Scientist: The target is a bacterial LytR/AlgR family response regulator transcription factor.

Its sequence is: MFVKDGTRCWFVPLANIEKFSAQGNYTQVHFEQNRPMLSKTLANIELRLPEEAFFRANRSEIVQLSHIIATEFCSSGALVLTLHSGDKVEVSRRQLSKFRQLFSL

The starting minibinder is: GNVSEEDLTTILMFVNGKDVTIRVLVKGSSEKEIAEQIRKQLLANGFTEEEIEKYIDPILMAIKIKKNGAKEWLFFMEDPANQ

Structure prediction before any mutation:
């Protein structure tokens, strides 16, 4: 992190980013202890990310596949991913079949 | 050419309303050569000289510190209104 003209700027290895989450009109970038806000939609970010490394789990979250440490089907039928940080991310019904293909579930 | 995609460092940039991807050969390049590659690509993508001067040194510093670890990077400006 560095500051230029009163604005914080971030230069982050993609491998360190655990997820992107939609927060109102912004996207929050999750890496280590940091949660800075990026003024871009989740859809715009998704278009730029390497598709082999990141997965759109639901309407508000894109996860880095290599940071998933566990998967669990809840009694409701929802698939929940546990990330290295301990964060839980639900896979939407629309994305579930695509996720199953990636992991042979 | 002696450069494969495996040897390139990719930087996804979300800065000043511009969405730009640049690719830089870091391994075997001097700091000056790295800076020239970054500068050339930023100019080609519509960055002004003032913008380049603002960002080039921080990018070079980050690459130097983490030079053997990462091939893909995100560079973005944080919205100060949320901090």
């Amino acid at each position: 992190m560095f500051v230029k003209d009163g604005t914080r700027c971030w230069f982050v290895p993609l491998a360190n980013i655990e997820k992107f989450s939609a927060q109102g009109n912004y996207t929050q970038v999750h890496f280590e202890q940091n949660r800075p806000m990026l003024s871009k939609t989740l859809a715009n970010i998704e278009l730029r990310l390497p598709e082999e490394a990141f997965f759109r789990a639901n309407r508000s979250e894109i996860v880095q596949l290599s940071h998933i440490i566990a998967t669990e089907f809840c009694s409701s039928g929802a698939l929940v991913l546990t990330l290295h940080s301990g964060d839980k991310v639900e896979v939407s019904r629309r994305q579930l079949s695509k996720f199953r293909q990636l992991f042979s579930l | 050419g002696n450069v494969s995609e495996e040897d390139l460092t990719t930087i996804l940039m979300f800065v000043n309303g511009k969405d730009v991807t640049i690719r830089v050969l870091v391994k075997g390049s001097s700091e000056k050569e790295i800076a020239e590659q970054i500068r050339k690509q930023l100019l080609a993508n519509g960055f002004t000289e003032e913008e380049i001067e603002k960002y080039i040194d921080p990018i070079l510093m980050a690459i130097k510190i983490k030079k053997n670890g990462a091939k893909e990077w995100l560079f973005f400006m944080e919205d100060p209104a949320n901090q």

Every structure and binding outcome here is predicted, and none is measured.

The first mutant has D19E and K54D. Binder Asp19 forms a salt bridge with target Lys40, and binder Lys54 with target Asp5. What would you expect?

Colleague: Expect much weaker binding, likely, with no reliable bound structure. Asp54 would face a like charge and Glu19 lengthens a paired side chain, so either could be responsible. The starting design remains the template, our best so far.

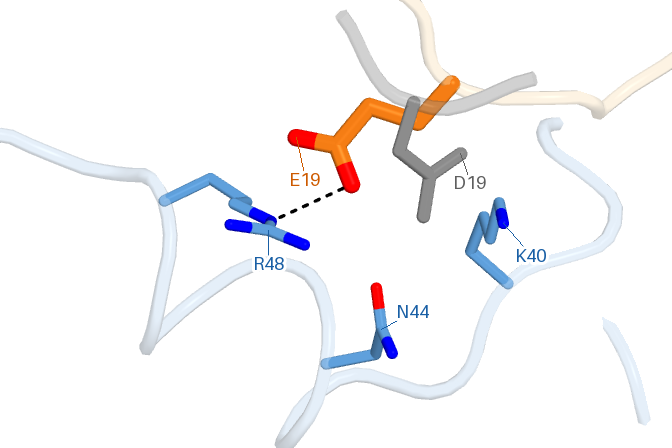
D19E near target Lys40, Asn44 and Arg48, with the old side chain gray, the new one orange and target residues blue. Dashes in these pictures mark polar contacts in a single prediction; the text counts only contacts that most of the models share.

Scientist: Can I order K54R with W73F without losing predicted binding? Lys54 touches target Lys4 and Asp5, and Trp73 lies against target Phe11, Val12 and Pro13.

Colleague: Yes, predicted binding holds steady. Arg54 keeps the salt bridge and Phe73 touches the same three residues, so preserving charge and aromatic character seems sufficient. Without a gain, the template stays.

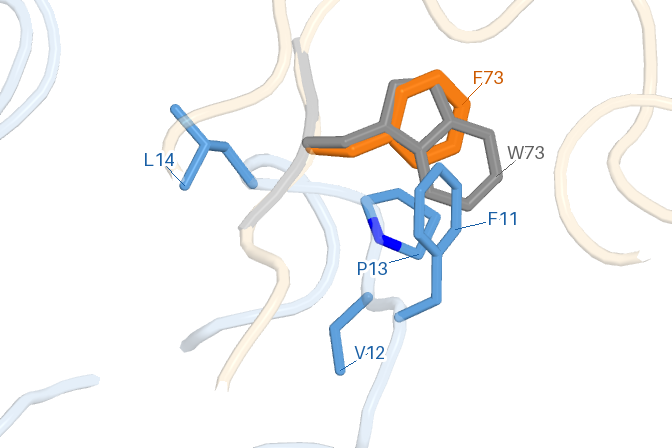
W73F beside target Phe11, Val12 and Pro13.

Scientist: Is the K66T, L74F, F75Q mutant predicted to bind more tightly than the template? Lys66 grazes target Pro13, Leu74 meets target Ile17 and Phe20, and Phe75 meets target Phe2 and Phe11.

Colleague: No, far less tightly in the prediction, which finds no convincing complex. Gln75 probably gives up aromatic packing and Phe74 may crowd its site, but their effects aren't separated.

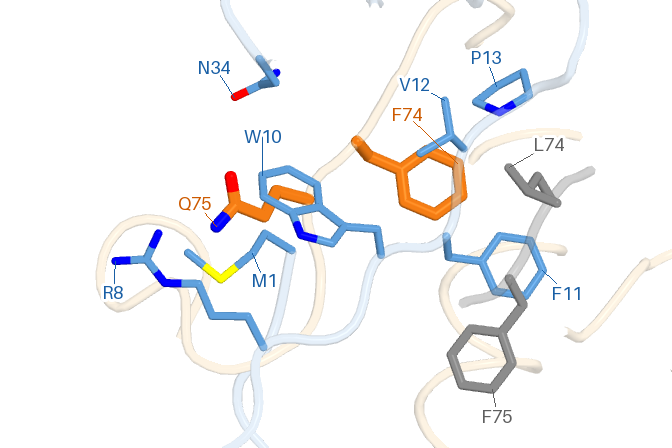
L74F and F75Q overlaid on the template's pose, near target Trp10, Phe11 and Val12.

Scientist: What would you expect from L12D with F75W? Leu12 rests on target Leu14 and Arg48, and Phe75 on target Phe2 and Phe11.

Colleague: Expect far weaker binding, with no dependable placement. Burying aspartate against leucine is probably costly, and tryptophan may be too bulky.

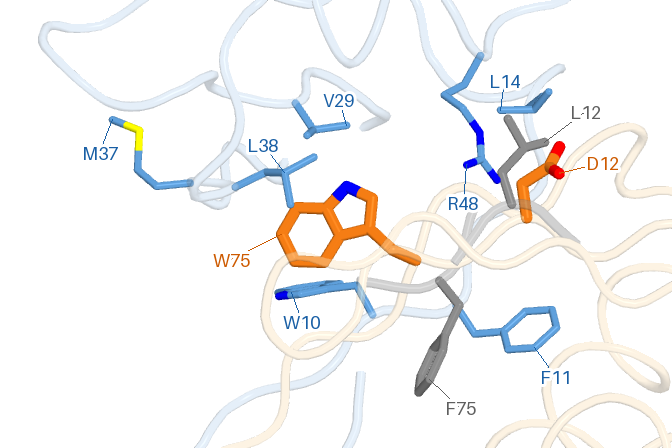
L12D and F75W overlaid on the template's pose, near target Phe11, Leu14 and Arg48.

Scientist: Can I safely order L12R, T21V and E78L? Leu12 and, faintly, Thr21 touch target Arg48. Glu78 contacts target Arg8 and Pro36 and hydrogen bonds to target Trp10.

Colleague: No, predicted binding drops sharply, leaving the arrangement uncertain. Arg12 would approach another positive charge, and a leucine side chain cannot make Glu78's hydrogen bond. Both may contribute.

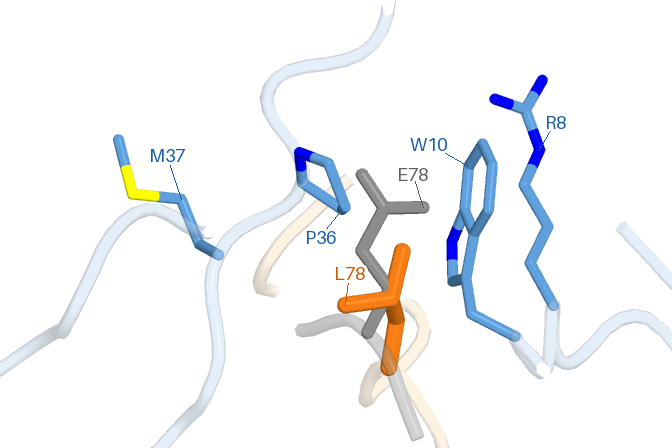
E78L beside target Arg8, Trp10 and Pro36.

Scientist: Is V20P with W73F expected to bind more tightly? Val20 has no consistent target contact, while Trp73 covers target Phe11 through Pro13.

Colleague: No, about as tightly, as modelled. Phe73 again keeps its partners. The backbones of binder Pro20 and Met13 gain hydrogen bonds to target Arg48, while binder Ile59 leaves target Phe11 as helix contacts shift. Gains and losses may cancel, and neither substitution is kept.

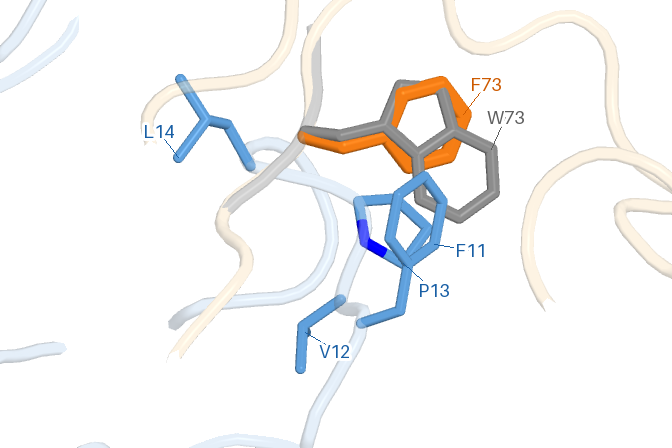
W73F with target Phe11 through Leu14.

Scientist: What should I expect from D19E, F75Y and F76I? Asp19 pairs with target Lys40, and Phe75 touches target Phe2 and Phe11. Phe76 sits among target Trp10, Val29, Pro36 and Leu38.

Colleague: Expect a large loss, with no trustworthy complex. Isoleucine may fill that hydrophobic pocket poorly, and tyrosine adds a hydroxyl among nonpolar rings. D19E also appeared in an earlier loss, so it remains a suspect.

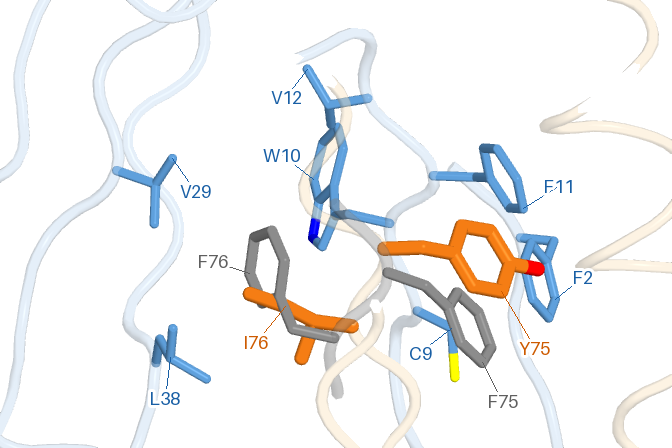
F75Y and F76I overlaid on the template's pose, near target Phe2, Trp10 and Phe11.

Scientist: Can I order N2Q, I59S and A70D without worry? Asn2 has no regular partner, helix residue Ile59 touches target Phe11, and loop residue Ala70 touches target Pro13.

Colleague: No, computed binding falls steeply and no clear pose emerges. Making two nonpolar contacts polar is a plausible cause.

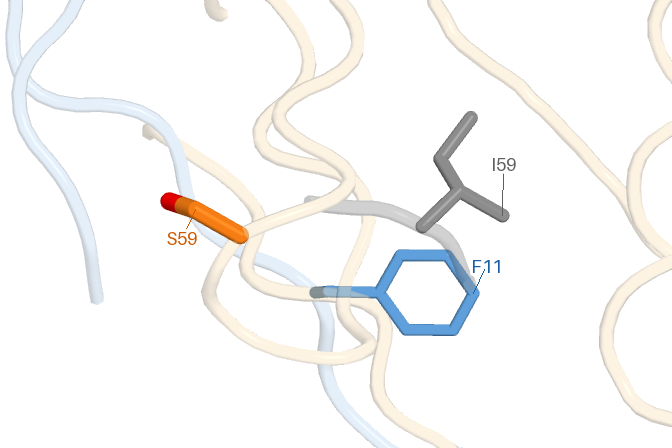
I59S overlaid on the template's pose, near target Phe11.

Scientist: Is the I59L, E72D, F76Y mutant predicted to bind more tightly? Ile59 meets target Phe11, while Glu72 and Phe76, on the binder's third strand, pair backbones with target Leu14 and Trp10.

Colleague: No, far less tightly by prediction, with no settled binding mode, although all three look conservative. Tyrosine's hydroxyl may suit the pocket poorly, and aspartate favors strands less than glutamate does.

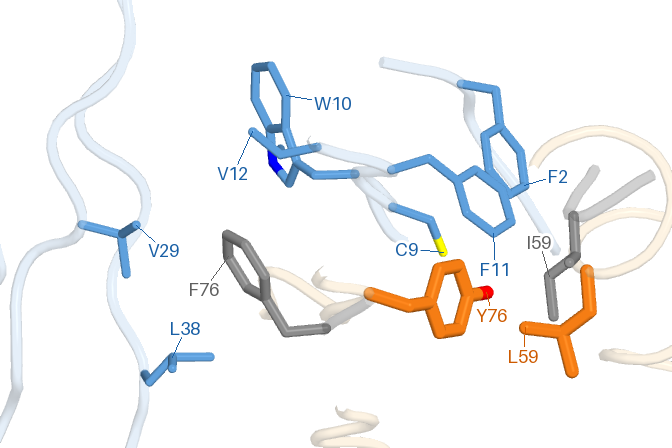
F76Y and I59L with target Trp10, Phe11, Val29 and Leu38.

Scientist: What would you expect from W73F with M77E? Trp73 covers target Phe11 through Pro13, and Met77, further along the strand, touches target Thr7 and Cys9.

Colleague: Expect stronger binding, probably. Both new residues keep the old partners, while binder Asp79 gains packing against target Met37 and loses a hydrogen bond to target Tyr26. W73F appeared in two neutral mutants, which points toward M77E without isolating it. Glutamate may suit the nearby target Arg8, though the contacts don't establish that. Both substitutions enter the template.

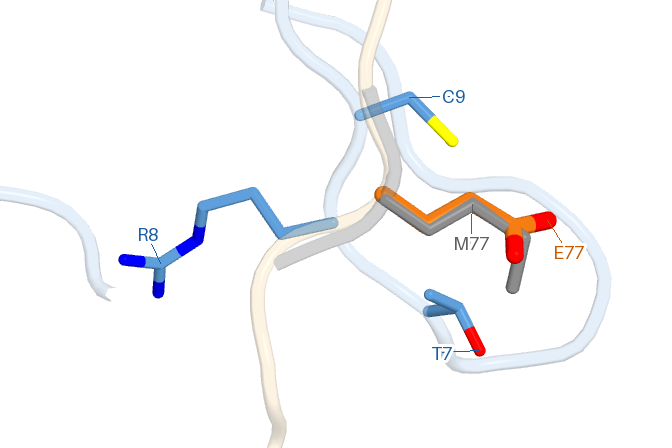
M77E beside target Thr7, Arg8 and Cys9.

Scientist: Can I add L74D, F75Q and F76H without losing predicted binding? These strand residues touch target Ile17 and Phe20, Phe2 and Phe11, and the Trp10 pocket, respectively.

Colleague: No, expect a severe drop, with no credible docking. Three polar replacements probably strip the strand of its hydrophobic grip.

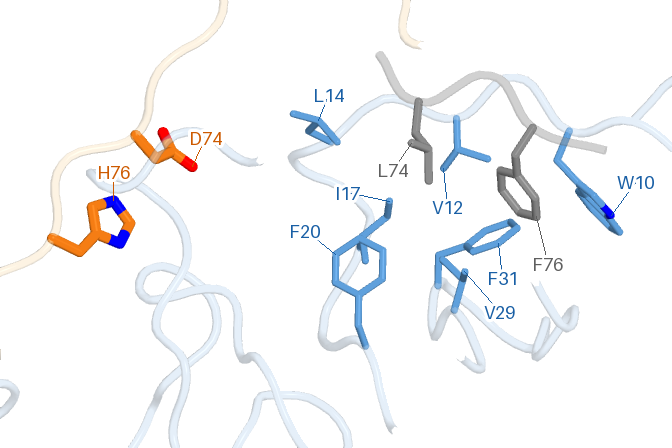
L74D and F76H overlaid on the template's pose, near target Trp10, Ile17 and Phe20.

Scientist: Is L12A with A81G expected to bind more tightly than the template? Leu12 now contacts target Leu14 and Leu49, and Ala81 just brushes target Tyr26.

Colleague: No, it is modelled as far weaker, without a reliable pose. Alanine probably cannot reach those leucines, though glycine could also loosen the loop. Aspartate, arginine and alanine at binder position 12 all accompany large losses, suggesting it needs nonpolar bulk.

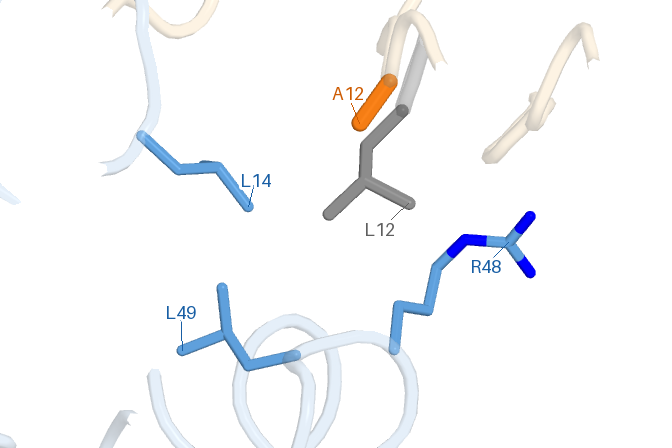
L12A overlaid on the template's pose, near target Leu14, Arg48 and Leu49.

Scientist: What about A70G, E72M and A81V? The alanines lightly touch target Pro13 and Tyr26. Glu72 pairs with target Leu14 and lies near the like-charged target Glu52.

Colleague: Expect much weaker binding, likely, with the complex unresolved. Any relief of repulsion is apparently outweighed, perhaps by altered loop shapes, but the contacts offer no clear explanation.

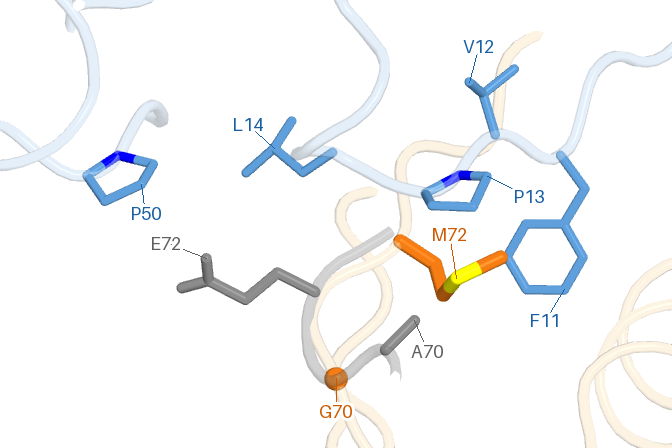
A70G and E72M near target Pro13, Leu14 and Pro50.

Scientist: Can I safely order N2H, I63L and I65R? Asn2 and Ile65 make no lasting target contact, and Ile63, in the second helix, only skims target Phe11.

Colleague: Yes, predicted binding improves. Leu63 now packs against target Phe11, while His2 and Arg65 find no steady partner. Leucine's shape may reach the ring better, although the other two could act indirectly. All three join the template.

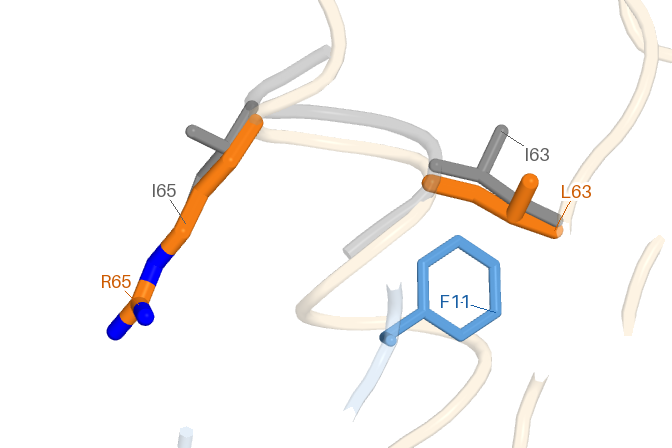
I63L and I65R shown with target Phe11.

Scientist: Is I11E with F73H predicted to bind more tightly? Binder Ile11 and Phe73 both touch target Phe11, and Phe73 also meets target Val12 and Pro13.

Colleague: No, far less tightly in the model, which cannot place the binder confidently. A charge and a more polar ring probably spoil the nonpolar enclosure of target Phe11.

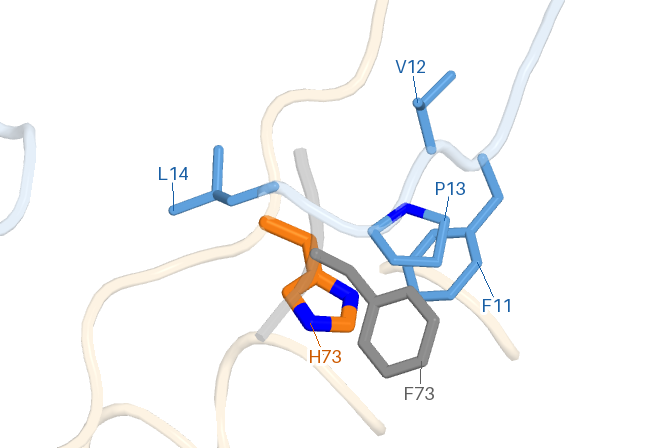
F73H beside target Phe11, Val12 and Pro13.

Scientist: What would you expect from L63M with F76P? Leu63 contacts target Phe11, and Phe76 fills its pocket while pairing backbones with target Trp10.

Colleague: Expect far weaker binding and no well-defined complex. Proline lacks both the aromatic ring and the backbone NH used in strand pairing, making it the likelier cause.

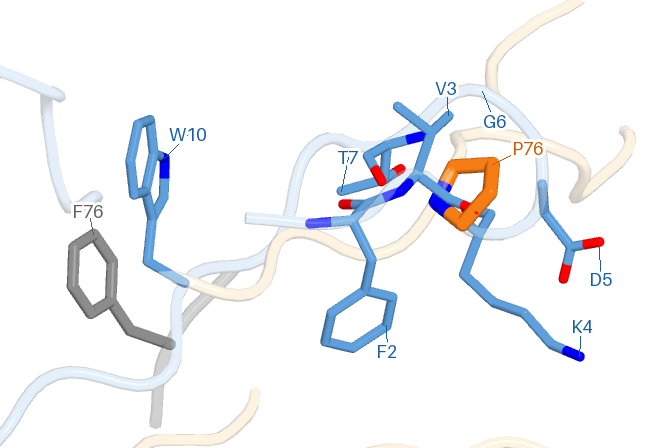
F76P overlaid on the template's pose, with target Phe2, Thr7 and Trp10.

Scientist: Can I order T21Y with P58L without losing predicted binding? Thr21 hydrogen bonds to target Arg48, and Pro58 rests on target Phe2.

Colleague: Yes, computed binding holds steady. Tyr21 bonds to that arginine's backbone, and Leu58 also reaches target Lys4 and Cys9. However, binder Leu12 leaves target Leu14 and binder Asp19 loses a hydrogen bond to target Asn44, possibly offsetting the gains. The template is unchanged.

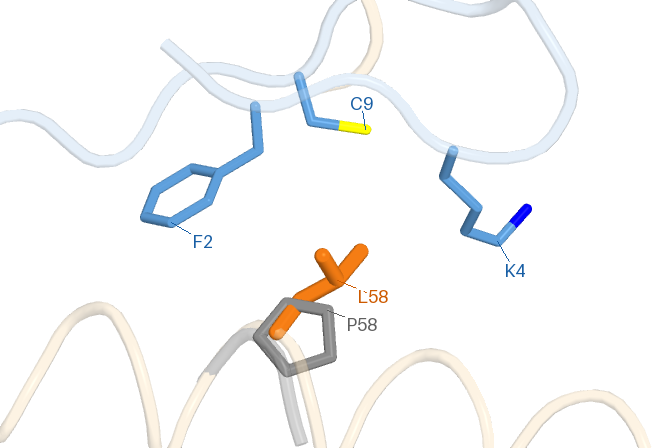
P58L beside target Phe2, Lys4 and Cys9.

Scientist: Is E72Q with F76W expected to bind more tightly? Glu72 sits by target Leu14 and Glu52, and Phe76 occupies the pocket at target Trp10.

Colleague: No, about as tightly by prediction. Both keep their backbone pairing, and Gln72 removes the like charge. Trp76 adds contact with target Val12 and bonds to the backbone of target Met37, which loses its backbone bond to binder Asp79. The pocket seems to accept a larger ring whose polar group finds a partner. Neither substitution is kept.

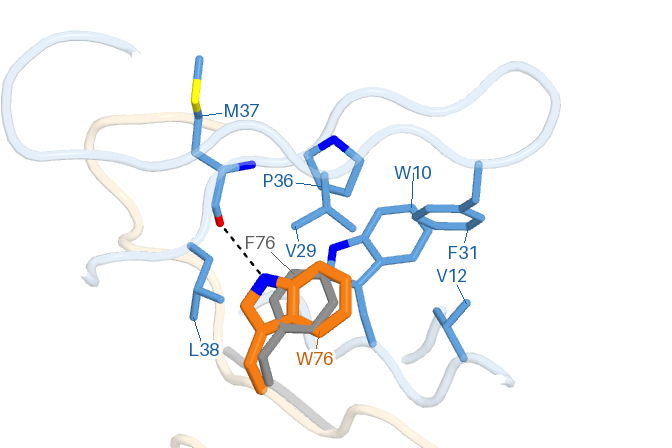
F76W among target Trp10, Val12, Val29 and Met37.

Scientist: What should I expect from E77Y with Q83A? Glu77 touches target Thr7 and Cys9, while Gln83 has no stable contact.

Colleague: Expect weaker binding, likely, though the complex still forms in the model. Tyr77 keeps both partners, but binder Asp19 loses its bond to target Asn44 and binder Lys54 its packing against target Lys4. New packing elsewhere apparently doesn't compensate. This fits a preference for glutamate over methionine or tyrosine, although Q83A may contribute.

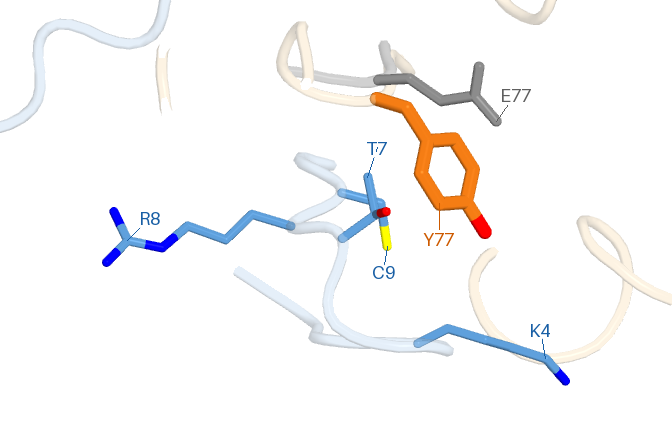
E77Y beside target Thr7, Arg8 and Cys9.

Scientist: Which design is best overall?

Colleague: The template carrying N2H, I63L, I65R, W73F and M77E. Its predicted binding is far better than the starting design's, and its interface is confidently modelled.

Its sequence is: GHVSEEDLTTILMFVNGKDVTIRVLVKGSSEKEIAEQIRKQLLANGFTEEEIEKYIDPILMALKRKKNGAKEFLFFEEDPANQ

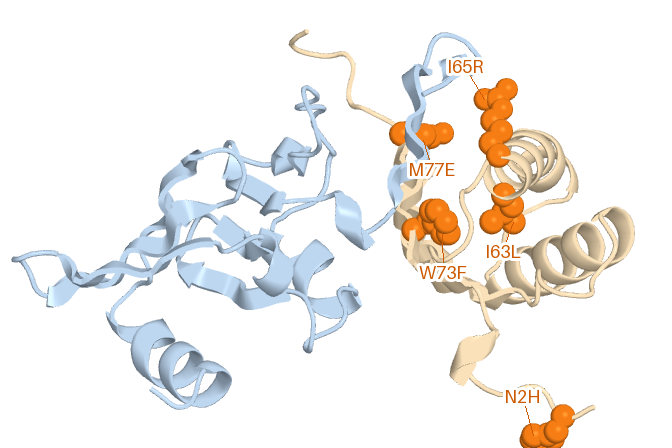
The final complex, with the target pale blue, the binder pale orange and side chains that differ from the start as orange spheres.

Scientist: So what does this target want from a binder?

Colleague: The predictions favor a binder strand, around positions 72 to 78, that pairs backbones with target Arg8 through Leu14 and has a hydrophobic middle. That means phenylalanine or tryptophan at 73 and 76, leucine at 74 and phenylalanine at 75. Binder Ile11, Ala62 and Leu63 complete a nonpolar cover for target Phe11, while binder Leu12 and Phe14 pack near the target helix bearing Arg48.

Around that core, the favored design matches charges: binder Asp19 with target Lys40, binder lysine or arginine at 54 with target Asp5, and binder Glu78 with target Arg8. Glutamate also appears preferable at binder position 77.

The predictions disfavor charged, polar or undersized residues in the core, proline in the pairing strand, and even tyrosine at 75 or 76. Extra contacts alone don't ensure a predicted gain, and because every mutant combines substitutions, each preference at a single position remains an inference.